Client: How does a nanobody grip a surface where charged side chains sit among small greasy patches? My target is an archaeal DUF2769 domain-containing protein.

Target: MEGMKDMSEEERTQAIEKIKEVCKTFCGECPSYKGTGETELAFCALGKSNAIKEEKGCLCPSCPITGQMSLRWNYYCTRGAGKEQSAAGNAEK

Starting nanobody: QVQLQQSGGGLVQAGGSLRLSCAASGRTDSILFMGWFRQAPGKEREFVGGILIRYDRITYADSVRGRFTISRDDAKATVYLQMNSLKPEDTAVYYCATVVYDYDPPYGYYETIWGQGTQVTVSS

Backbone model:
């Protein structure tokens, strides 16, 4: 999934819904996500969770979605989406 | 359109080694990720390790880091999991998983494809 800035709002929404199928395999299996009550996904694109508070491990470096988006951080669920972490100067992973 | 065939596994004593294989066939050029998850009886499935094919980036779960090694043979579209220093808690069904990106207008399509599973049993 590349170049999302060129999409209409409807196209972007549908693209995000499709990446959520992959997110179920990665975020859904993630130690930091399980047991939190969180039902959202795709934090790397959509921003941090209001429910996930503890960093118990992260599968985002293994996730093909972050790879395809050229995102180089982790813990997007607690620290923010890629653009937020880039602006904050967070260490790349 | 991508099919996975797993091989390897079996019974081994603690401290021993096993090597699992996951061979992909079909439209293997669409593969973005190949890796391994495992599920022990009564537990939720957990990530073991994987490789992002296009970026040659390999990652491992903390519980196996230093003991398990992932490698690949691009000519055979096959990924291997070398498991060393096995412990009884590594006993599980190991599933190869792949994520493919398949172009399907207007924006493509992602799919996770799972292998059939391979039993690994580590006796003490």
């Amino acid at each position: 999934m590349e170049g999302m800035k060129d999409m209409s709002e409807e196209e972007r929404t549908q693209a995000i819904e499709k990446i959520k199928e992959v997110c179920k395999t990665f975020c859904g299996e993630c130690p930091s996500y399980k047991g939190t009550g969180e039902t959202e996904l795709a934090f790397c694109a959509l921003g941090k969770s209001n429910a996930i508070k503890e960093e118990k491990g992260c599968l985002c470096p293994s996730c093909p979605i972050t790879g395809q988006m050229s995102l180089r951080w982790n813990y997007y669920c607690t620290r923010g989406a890629g653009k937020e972490q880039s602006a904050a100067g967070n260490a790349e992973k | 359109q991508v099919q996975l065939q797993q091989s390897g596994g079996g019974l081994v004593q603690a401290g021993g080694s096993l090597r699992l294989s996951c061979a992909a066939s079909g439209r293997t050029d669409s593969i973005l990720f190949m890796g391994w998850f495992r599920q022990a009886p009564g537990k939720e499935r957990e990530f073991v390790g994987g490789i992002l094919i296009r970026y040659d980036r390999i990652t491992y779960a903390d519980s196996v880091r230093g003991r398990f090694t992932i490698s690949r043979d691009d000519a055979k579209a096959t990924v291997y999991l070398q498991m060393n220093s096995l412990k009884p808690e590594d006993t599980a069904v190991y599933y190869c998983a792949t994520v493919v990106y398949d172009y399907d207008p207007p924006y493509g399509y992602y799919e996770t494809i799972w292998g059939q599973g391979t039993q690994v049993t580590v006796s003490s």

Consultant: It has to cover nonpolar groups, such as the target's V22, F26 and P64, while leaving polar ones a partner or access to water. Numbering runs sequentially along each chain, not by an antibody scheme. All structures and outcomes here come from computation, not experiment.

Client: Take the binder changes L32I and Y55Q. In CDR1, L32 touches the target's P64 and Q68; in CDR2, Y55 hydrogen-bonds to the backbone of target G67.

Consultant: The pair is expected to help, and becomes the best design so far. I32 and Q55 keep those same contacts, so the cause of the gain is unclear.

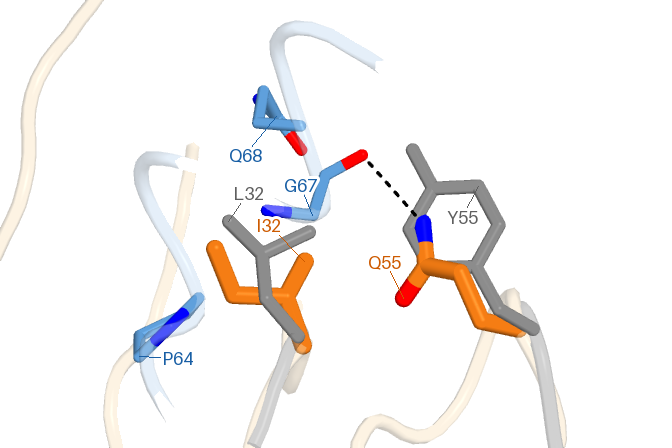
L32I and Y55Q near P64, G67 and Q68, with old side chains gray, new ones orange and target residues blue. Throughout, dashed lines are the polar contacts of just the one model drawn; a bond that most other predictions lack is treated as absent in the text.

Client: What about Y110R in CDR3? The tyrosine lies against the target's I19, V22 and I65.

Consultant: Computed binding goes down, so tyrosine stays. Arginine hydrogen-bonds to target Q68 but keeps only I19 of those three. A charged tip probably covers this greasy patch less well than a ring.

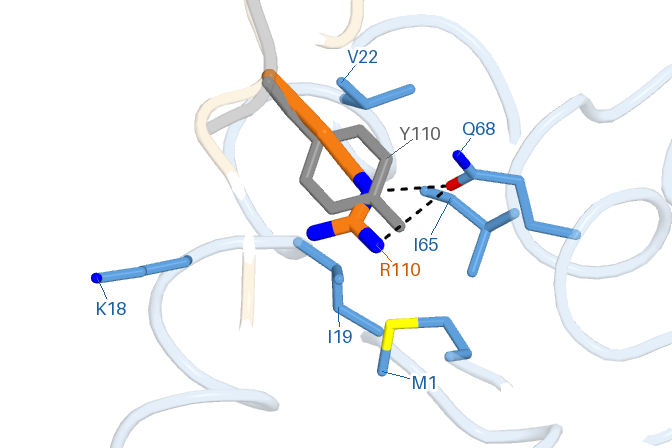
Y110R with target K18, I19, V22, I65 and Q68.

Client: And L52Q, D56G and Y101Q? L52 rests on target S62, C63 and P64, D56 has no lasting contact, and Y101 touches target Q68.

Consultant: This design ranks better, and all three carry forward. Q52 keeps leucine's contacts and adds hydrogen bonds to the backbone of P61 and C63, while Q101 bonds to Q68. Amides plausibly suit these exposed polar groups, though no single change can take the credit.

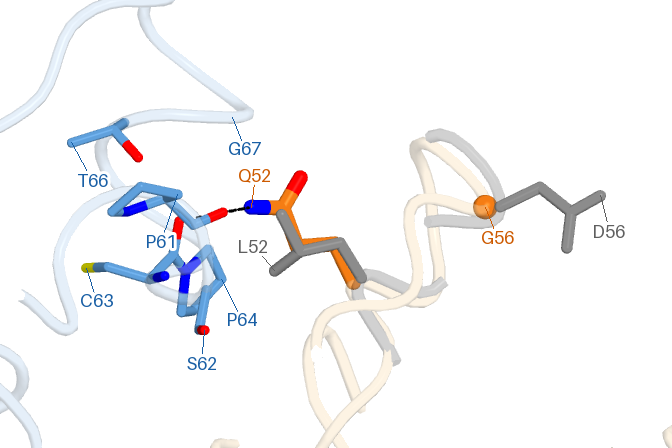
L52Q and D56G beside target residues P61 to P64, T66 and G67.

Client: In CDR3, G108 only grazes target K18, and T112 hydrogen-bonds to target T25. What do G108I and T112R do?

Consultant: The modelled interaction gets stronger, making this the best design so far. I108 still hardly reaches K18. R112 forms a salt bridge and a backbone hydrogen bond with target E21, but also approaches the like-charged K24. Either change could be responsible.

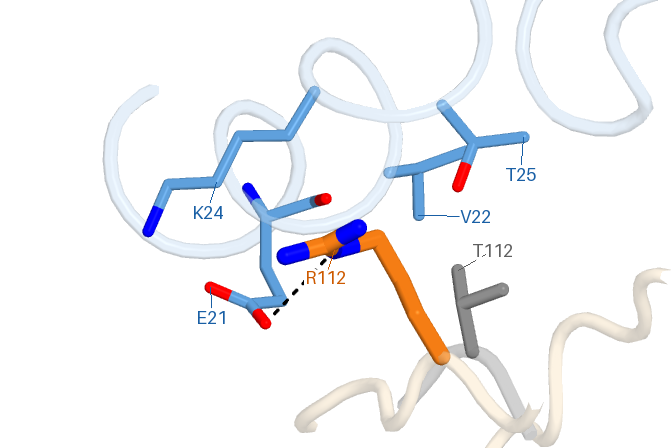
T112R with target E21, V22, K24 and T25.

Client: Suppose we make F33L. This CDR1 ring contacts the target's F26, S62 and P64.

Consultant: That is predicted to weaken binding sharply, and it is dropped. No reliable bound arrangement emerges. Leucine is hydrophobic too, so the ring's size and flat shape probably matter.

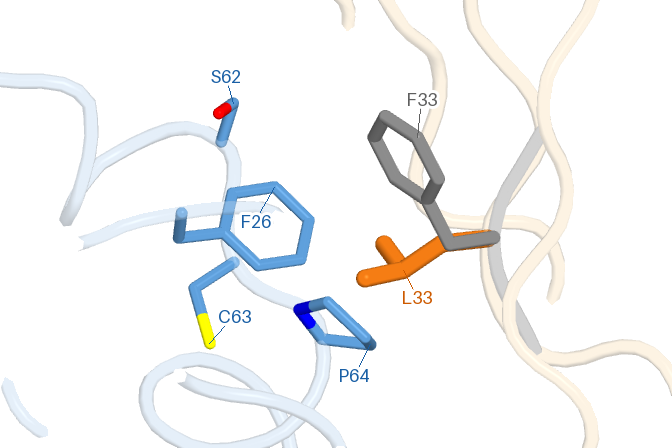
F33L laid onto the earlier design's pose, with target F26, S62, C63 and P64.

Client: How about V99P with Y110R? In CDR3, V99 touches target V22, and Y110 now covers target K18, I19, V22 and I65.

Consultant: The design ranks far worse and cannot be placed with confidence. Y110R is already unfavorable in an earlier design, and proline may additionally distort the loop's base. Neither is kept.

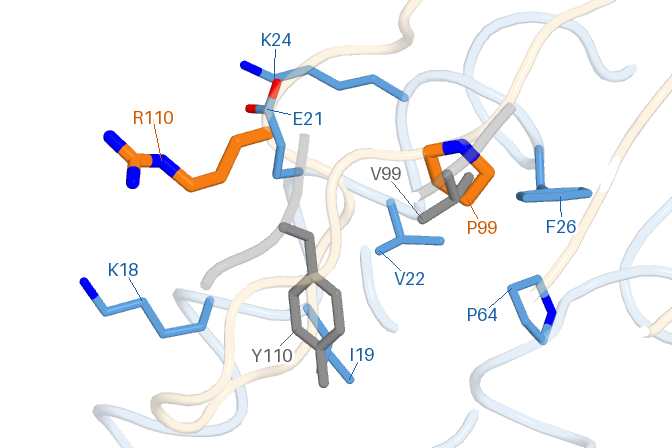
V99P and Y110R laid onto the earlier pose, with target residues including I19, V22 and F26.

Client: Consider I32Q and Q52Y. I32 sits against target P64, and Q52 bonds to the target backbone at P61 and C63.

Consultant: Computed binding falls steeply, so both are discarded. Y52 keeps those bonds and adds one to target T66, but Q32 loses its hold and the binder shifts, taking its F33 off target F26 and P64. An extra hydrogen bond apparently cannot repay that lost nonpolar contact.

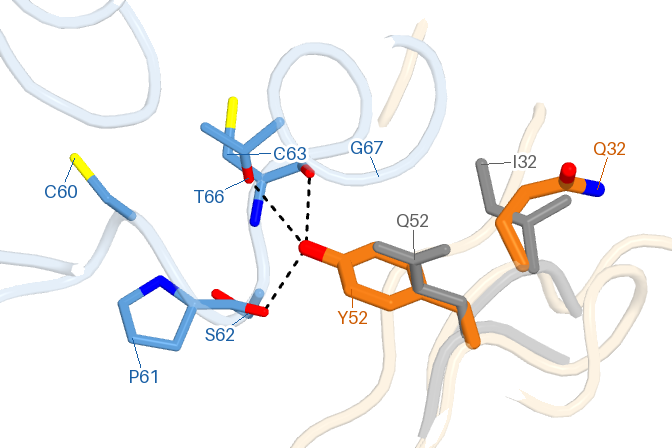
I32Q and Q52Y, the old binder laid onto the new pose, near target C60 to C63, T66 and G67.

Client: What if I32T comes with F33Y? Both old residues touch target P64, and F33 also meets F26 and S62.

Consultant: They are expected to hurt badly and are left behind. The complex is too uncertain to read contacts from. Each adds a hydroxyl beside a largely nonpolar patch, which may be costly.

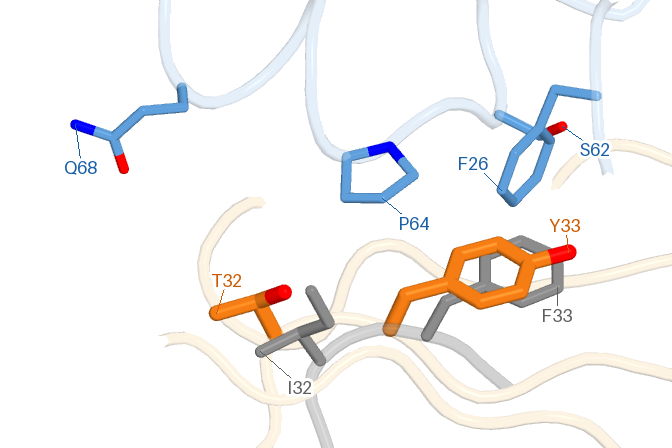
I32T and F33Y with target F26, S62, P64 and Q68.

Client: Then F33M, V99I and Y110F, all hydrophobic replacements? F33 meets target F26, S62 and P64, while V99 and Y110 share target V22.

Consultant: The design ranks much worse, with no trustworthy docking, and is set aside. Losing the ring at 33 is a suspect, given F33L, but the other changes may contribute.

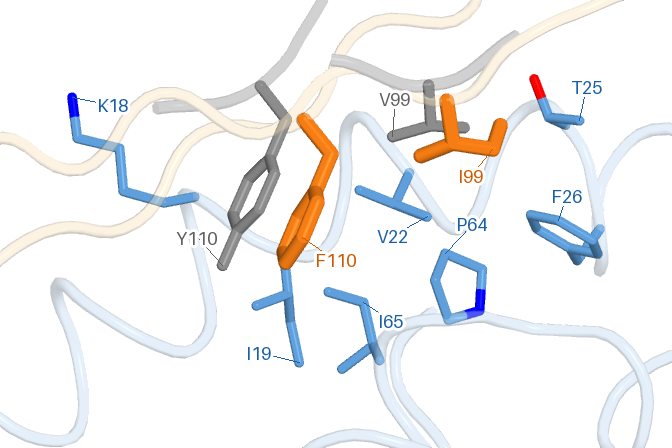
V99I and Y110F laid onto the earlier pose, with target residues including V22, F26 and I65.

Client: What happens with Q52L, Q55Y and R112T, which restore starting residues? Q52 bonds to the target backbone, Q55 touches target G67, and R112 pairs with target E21.

Consultant: The modelled interaction gets far weaker, so the best design so far stands. L52 touches only P64, Y55 makes no lasting contact, and T112 returns to target T25. The lost backbone bonds are one plausible cause.

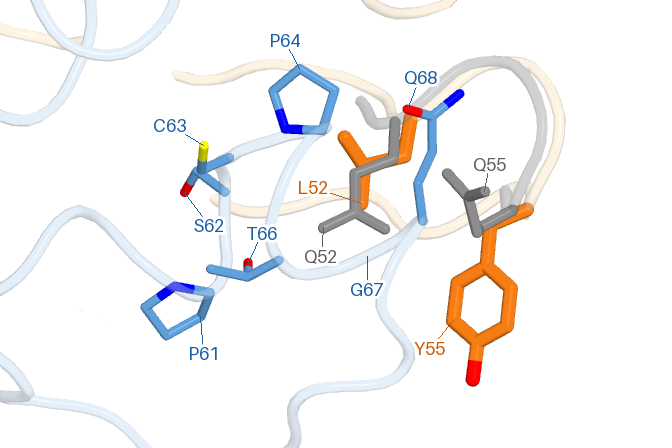
Q52L and Q55Y along target residues P61 to Q68.

Client: R54 in CDR2 just brushes target Q68. Does reversing its charge with R54E matter?

Consultant: Computed binding is about unchanged, and arginine stays. E54 gains a hydrogen bond to Q68, but at the rim such a bond may merely replace one with water.

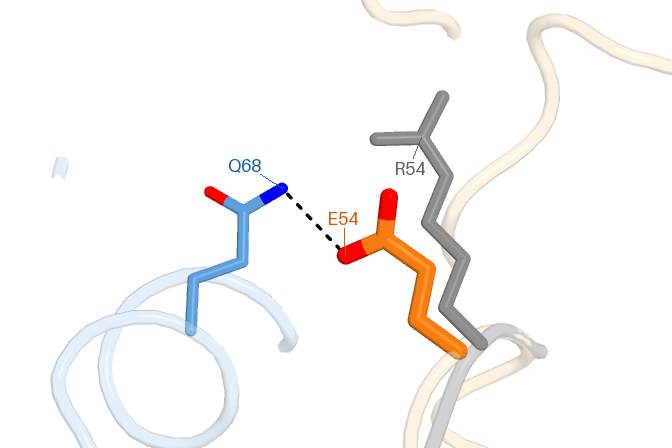
R54E beside target Q68.

Client: And R112T alone? The arginine contacts target E21, K24 and T25, with that salt bridge to E21.

Consultant: It ranks about the same, and R112 is retained. Threonine hydrogen-bonds to T25 and removes the charge near K24, perhaps offsetting the lost bridge. This suggests that positions 52 and 55 account for the triple reversion's loss.

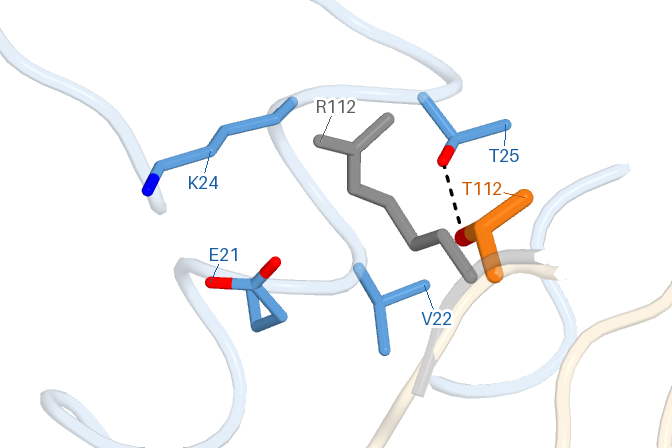
R112T with target E21, V22, K24 and T25.

Client: What of I108S? The isoleucine makes only glancing contact with target K18.

Consultant: It is predicted to strengthen binding, giving a new best design so far. Serine scarcely meets K18 either, but the neighboring binder residue Y107 gains contacts with target E11 and A15. A small polar residue may suit this exposed spot and let the loop settle.

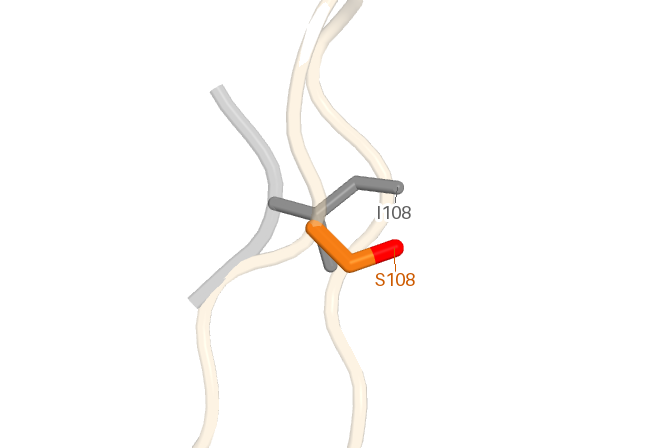
I108S, with no target residue close enough to be drawn.

Client: Take F33Y, R57E and S108T. F33 touches target F26, S62 and P64; R57, in CDR2, touches target P61 and bonds to K93's backbone; S108 skims target K18.

Consultant: Together they are expected to hurt greatly, and none is adopted. Y33 loses S62, E57 gives up the backbone bond, and T108 drifts clear. Binder Y107 also leaves target E11 and Q14, so the damage may have several sources.

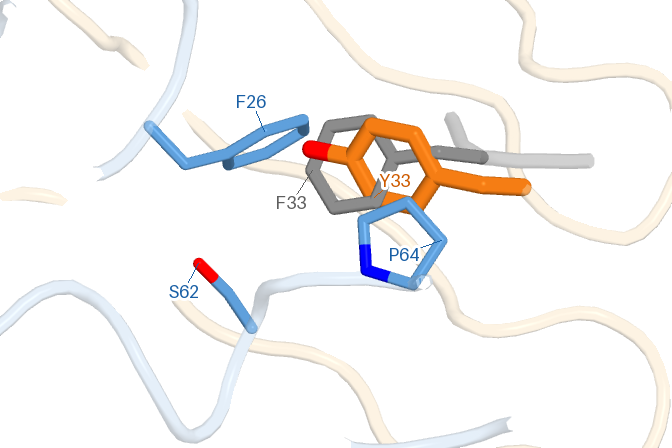
F33Y with target F26, S62 and P64.

Client: How do Q52N and Y107E fare? Q52 makes its two backbone bonds, and Y107 lies along target E11, Q14, A15 and K18.

Consultant: Far worse in the ranking, with no dependable model of the complex, so both go. Asparagine may be too short to reach the backbone, while glutamate removes a ring and brings negative charge toward E11.

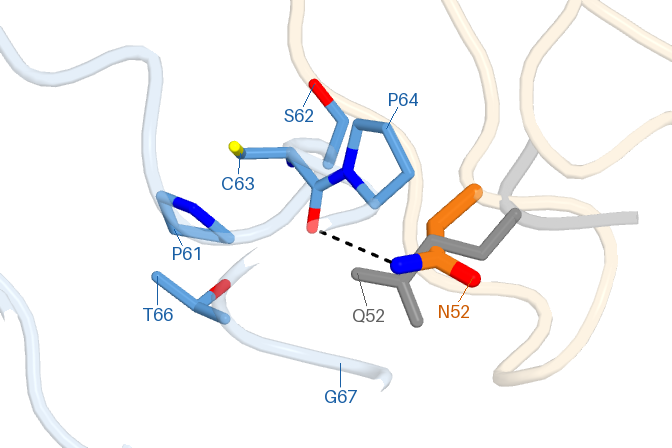
Q52N near target P61 to P64, T66 and G67.

Client: Would R112K differ from arginine, which pairs with target E21 and touches K24 and T25?

Consultant: Computed binding goes down, and arginine remains. Lysine keeps the salt bridge and bonds to T25, so its own contacts don't explain the drop. Elsewhere, binder F33 loses target S62 and binder Q52 loses target P64, hinting at a subtle change in seating.

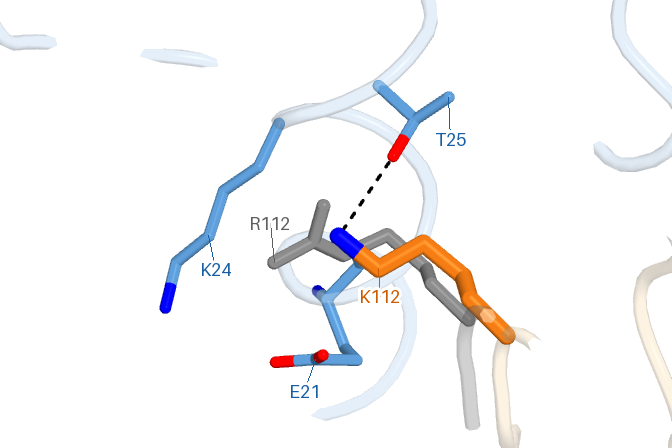
R112K with target E21, K24 and T25.

Client: What about I32D and Y109Q? I32 leans on target P64, and Y109, in CDR3, on target K18.

Consultant: The modelled interaction weakens greatly, and the pair is rejected. D32 hardly reaches P64, Q109 lets go of K18, and binder R112 loses its salt bridge. Both changes remove nonpolar surface, a likely cost.

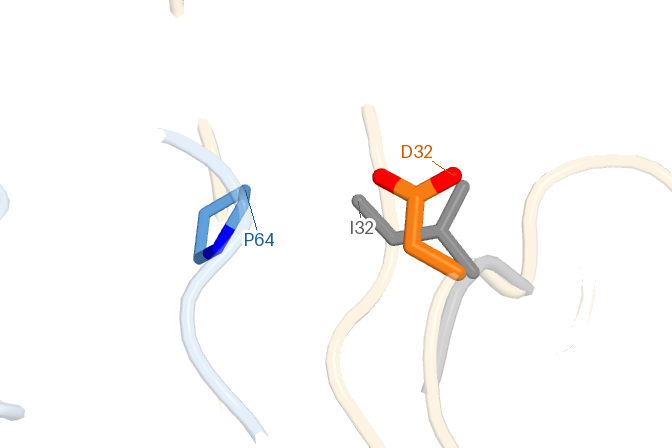
I32D near target P64, the old binder laid onto the new pose.

Client: And F33Y with Y110H? F33 contacts target F26, S62 and P64; Y110 spans target K18, I19, E21, V22 and I65.

Consultant: This is predicted to weaken binding severely and is not carried forward. Y33 again loses S62. H110 bonds to target Q68 but keeps only I19 and I65, so both patches seem less well covered.

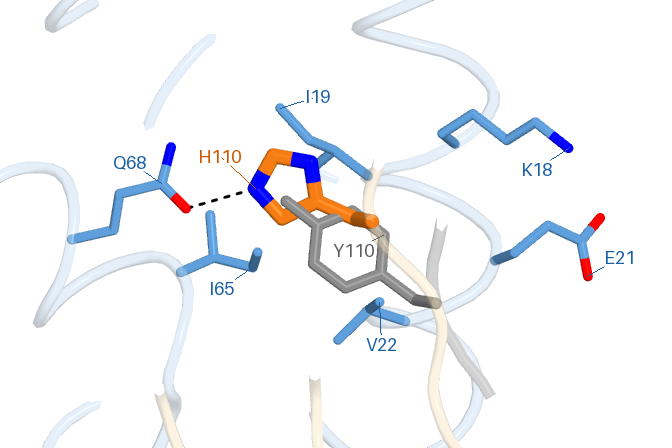
Y110H with target K18, I19, E21, V22, I65 and Q68.

Client: What does Y110I do by itself, where tyrosine covers that same stretch of target?

Consultant: It ranks far worse, so tyrosine stays. Isoleucine reaches only K18 and V22, and binder Y107 and Y109 lose contacts too. Greasiness alone seems insufficient without the ring's reach.

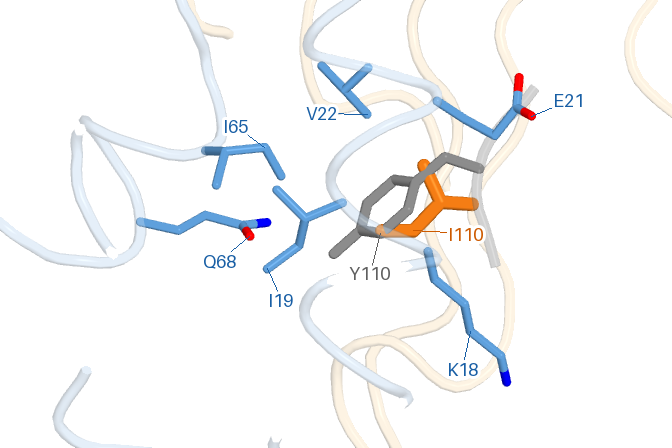
Y110I with target K18, I19, E21, V22, I65 and Q68.

Client: Which design is best overall?

Consultant: The one combining L32I, L52Q, Y55Q, D56G, Y101Q, G108S and T112R. It ranks far better than the start, with a confidently predicted interface.

Final nanobody: QVQLQQSGGGLVQAGGSLRLSCAASGRTDSIIFMGWFRQAPGKEREFVGGIQIRQGRITYADSVRGRFTISRDDAKATVYLQMNSLKPEDTAVYYCATVVQDYDPPYSYYERIWGQGTQVTVSS

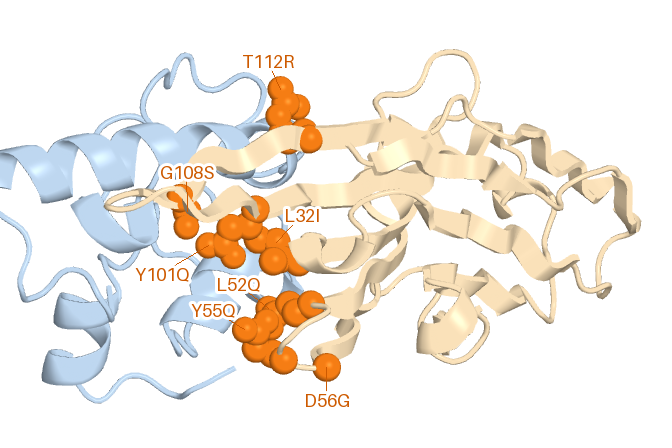
The final complex, target pale blue and binder pale orange, with side chains that differ from the start as orange spheres.

Client: So what does this target want from a binder?

Consultant: The predictions favor two aromatic anchors: F33 against target F26 and P64, and Y110 across target I19, V22 and I65. Single changes support both. Combined changes suggest a nonpolar residue at 32, glutamine at 52 for the target backbone, and tyrosines at 107 and 109 along the helix bearing K18. Binder R45 pairs with target E29 throughout the best designs' framework contact, though its worth is untested.

At the binder's rim, serine is favored over isoleucine at 108, position 54 tolerates either charge, and 112 accepts arginine or threonine better than lysine. Avoid shrinking the anchors, putting polar groups at 32 or 33, or trading nonpolar coverage for one more hydrogen bond.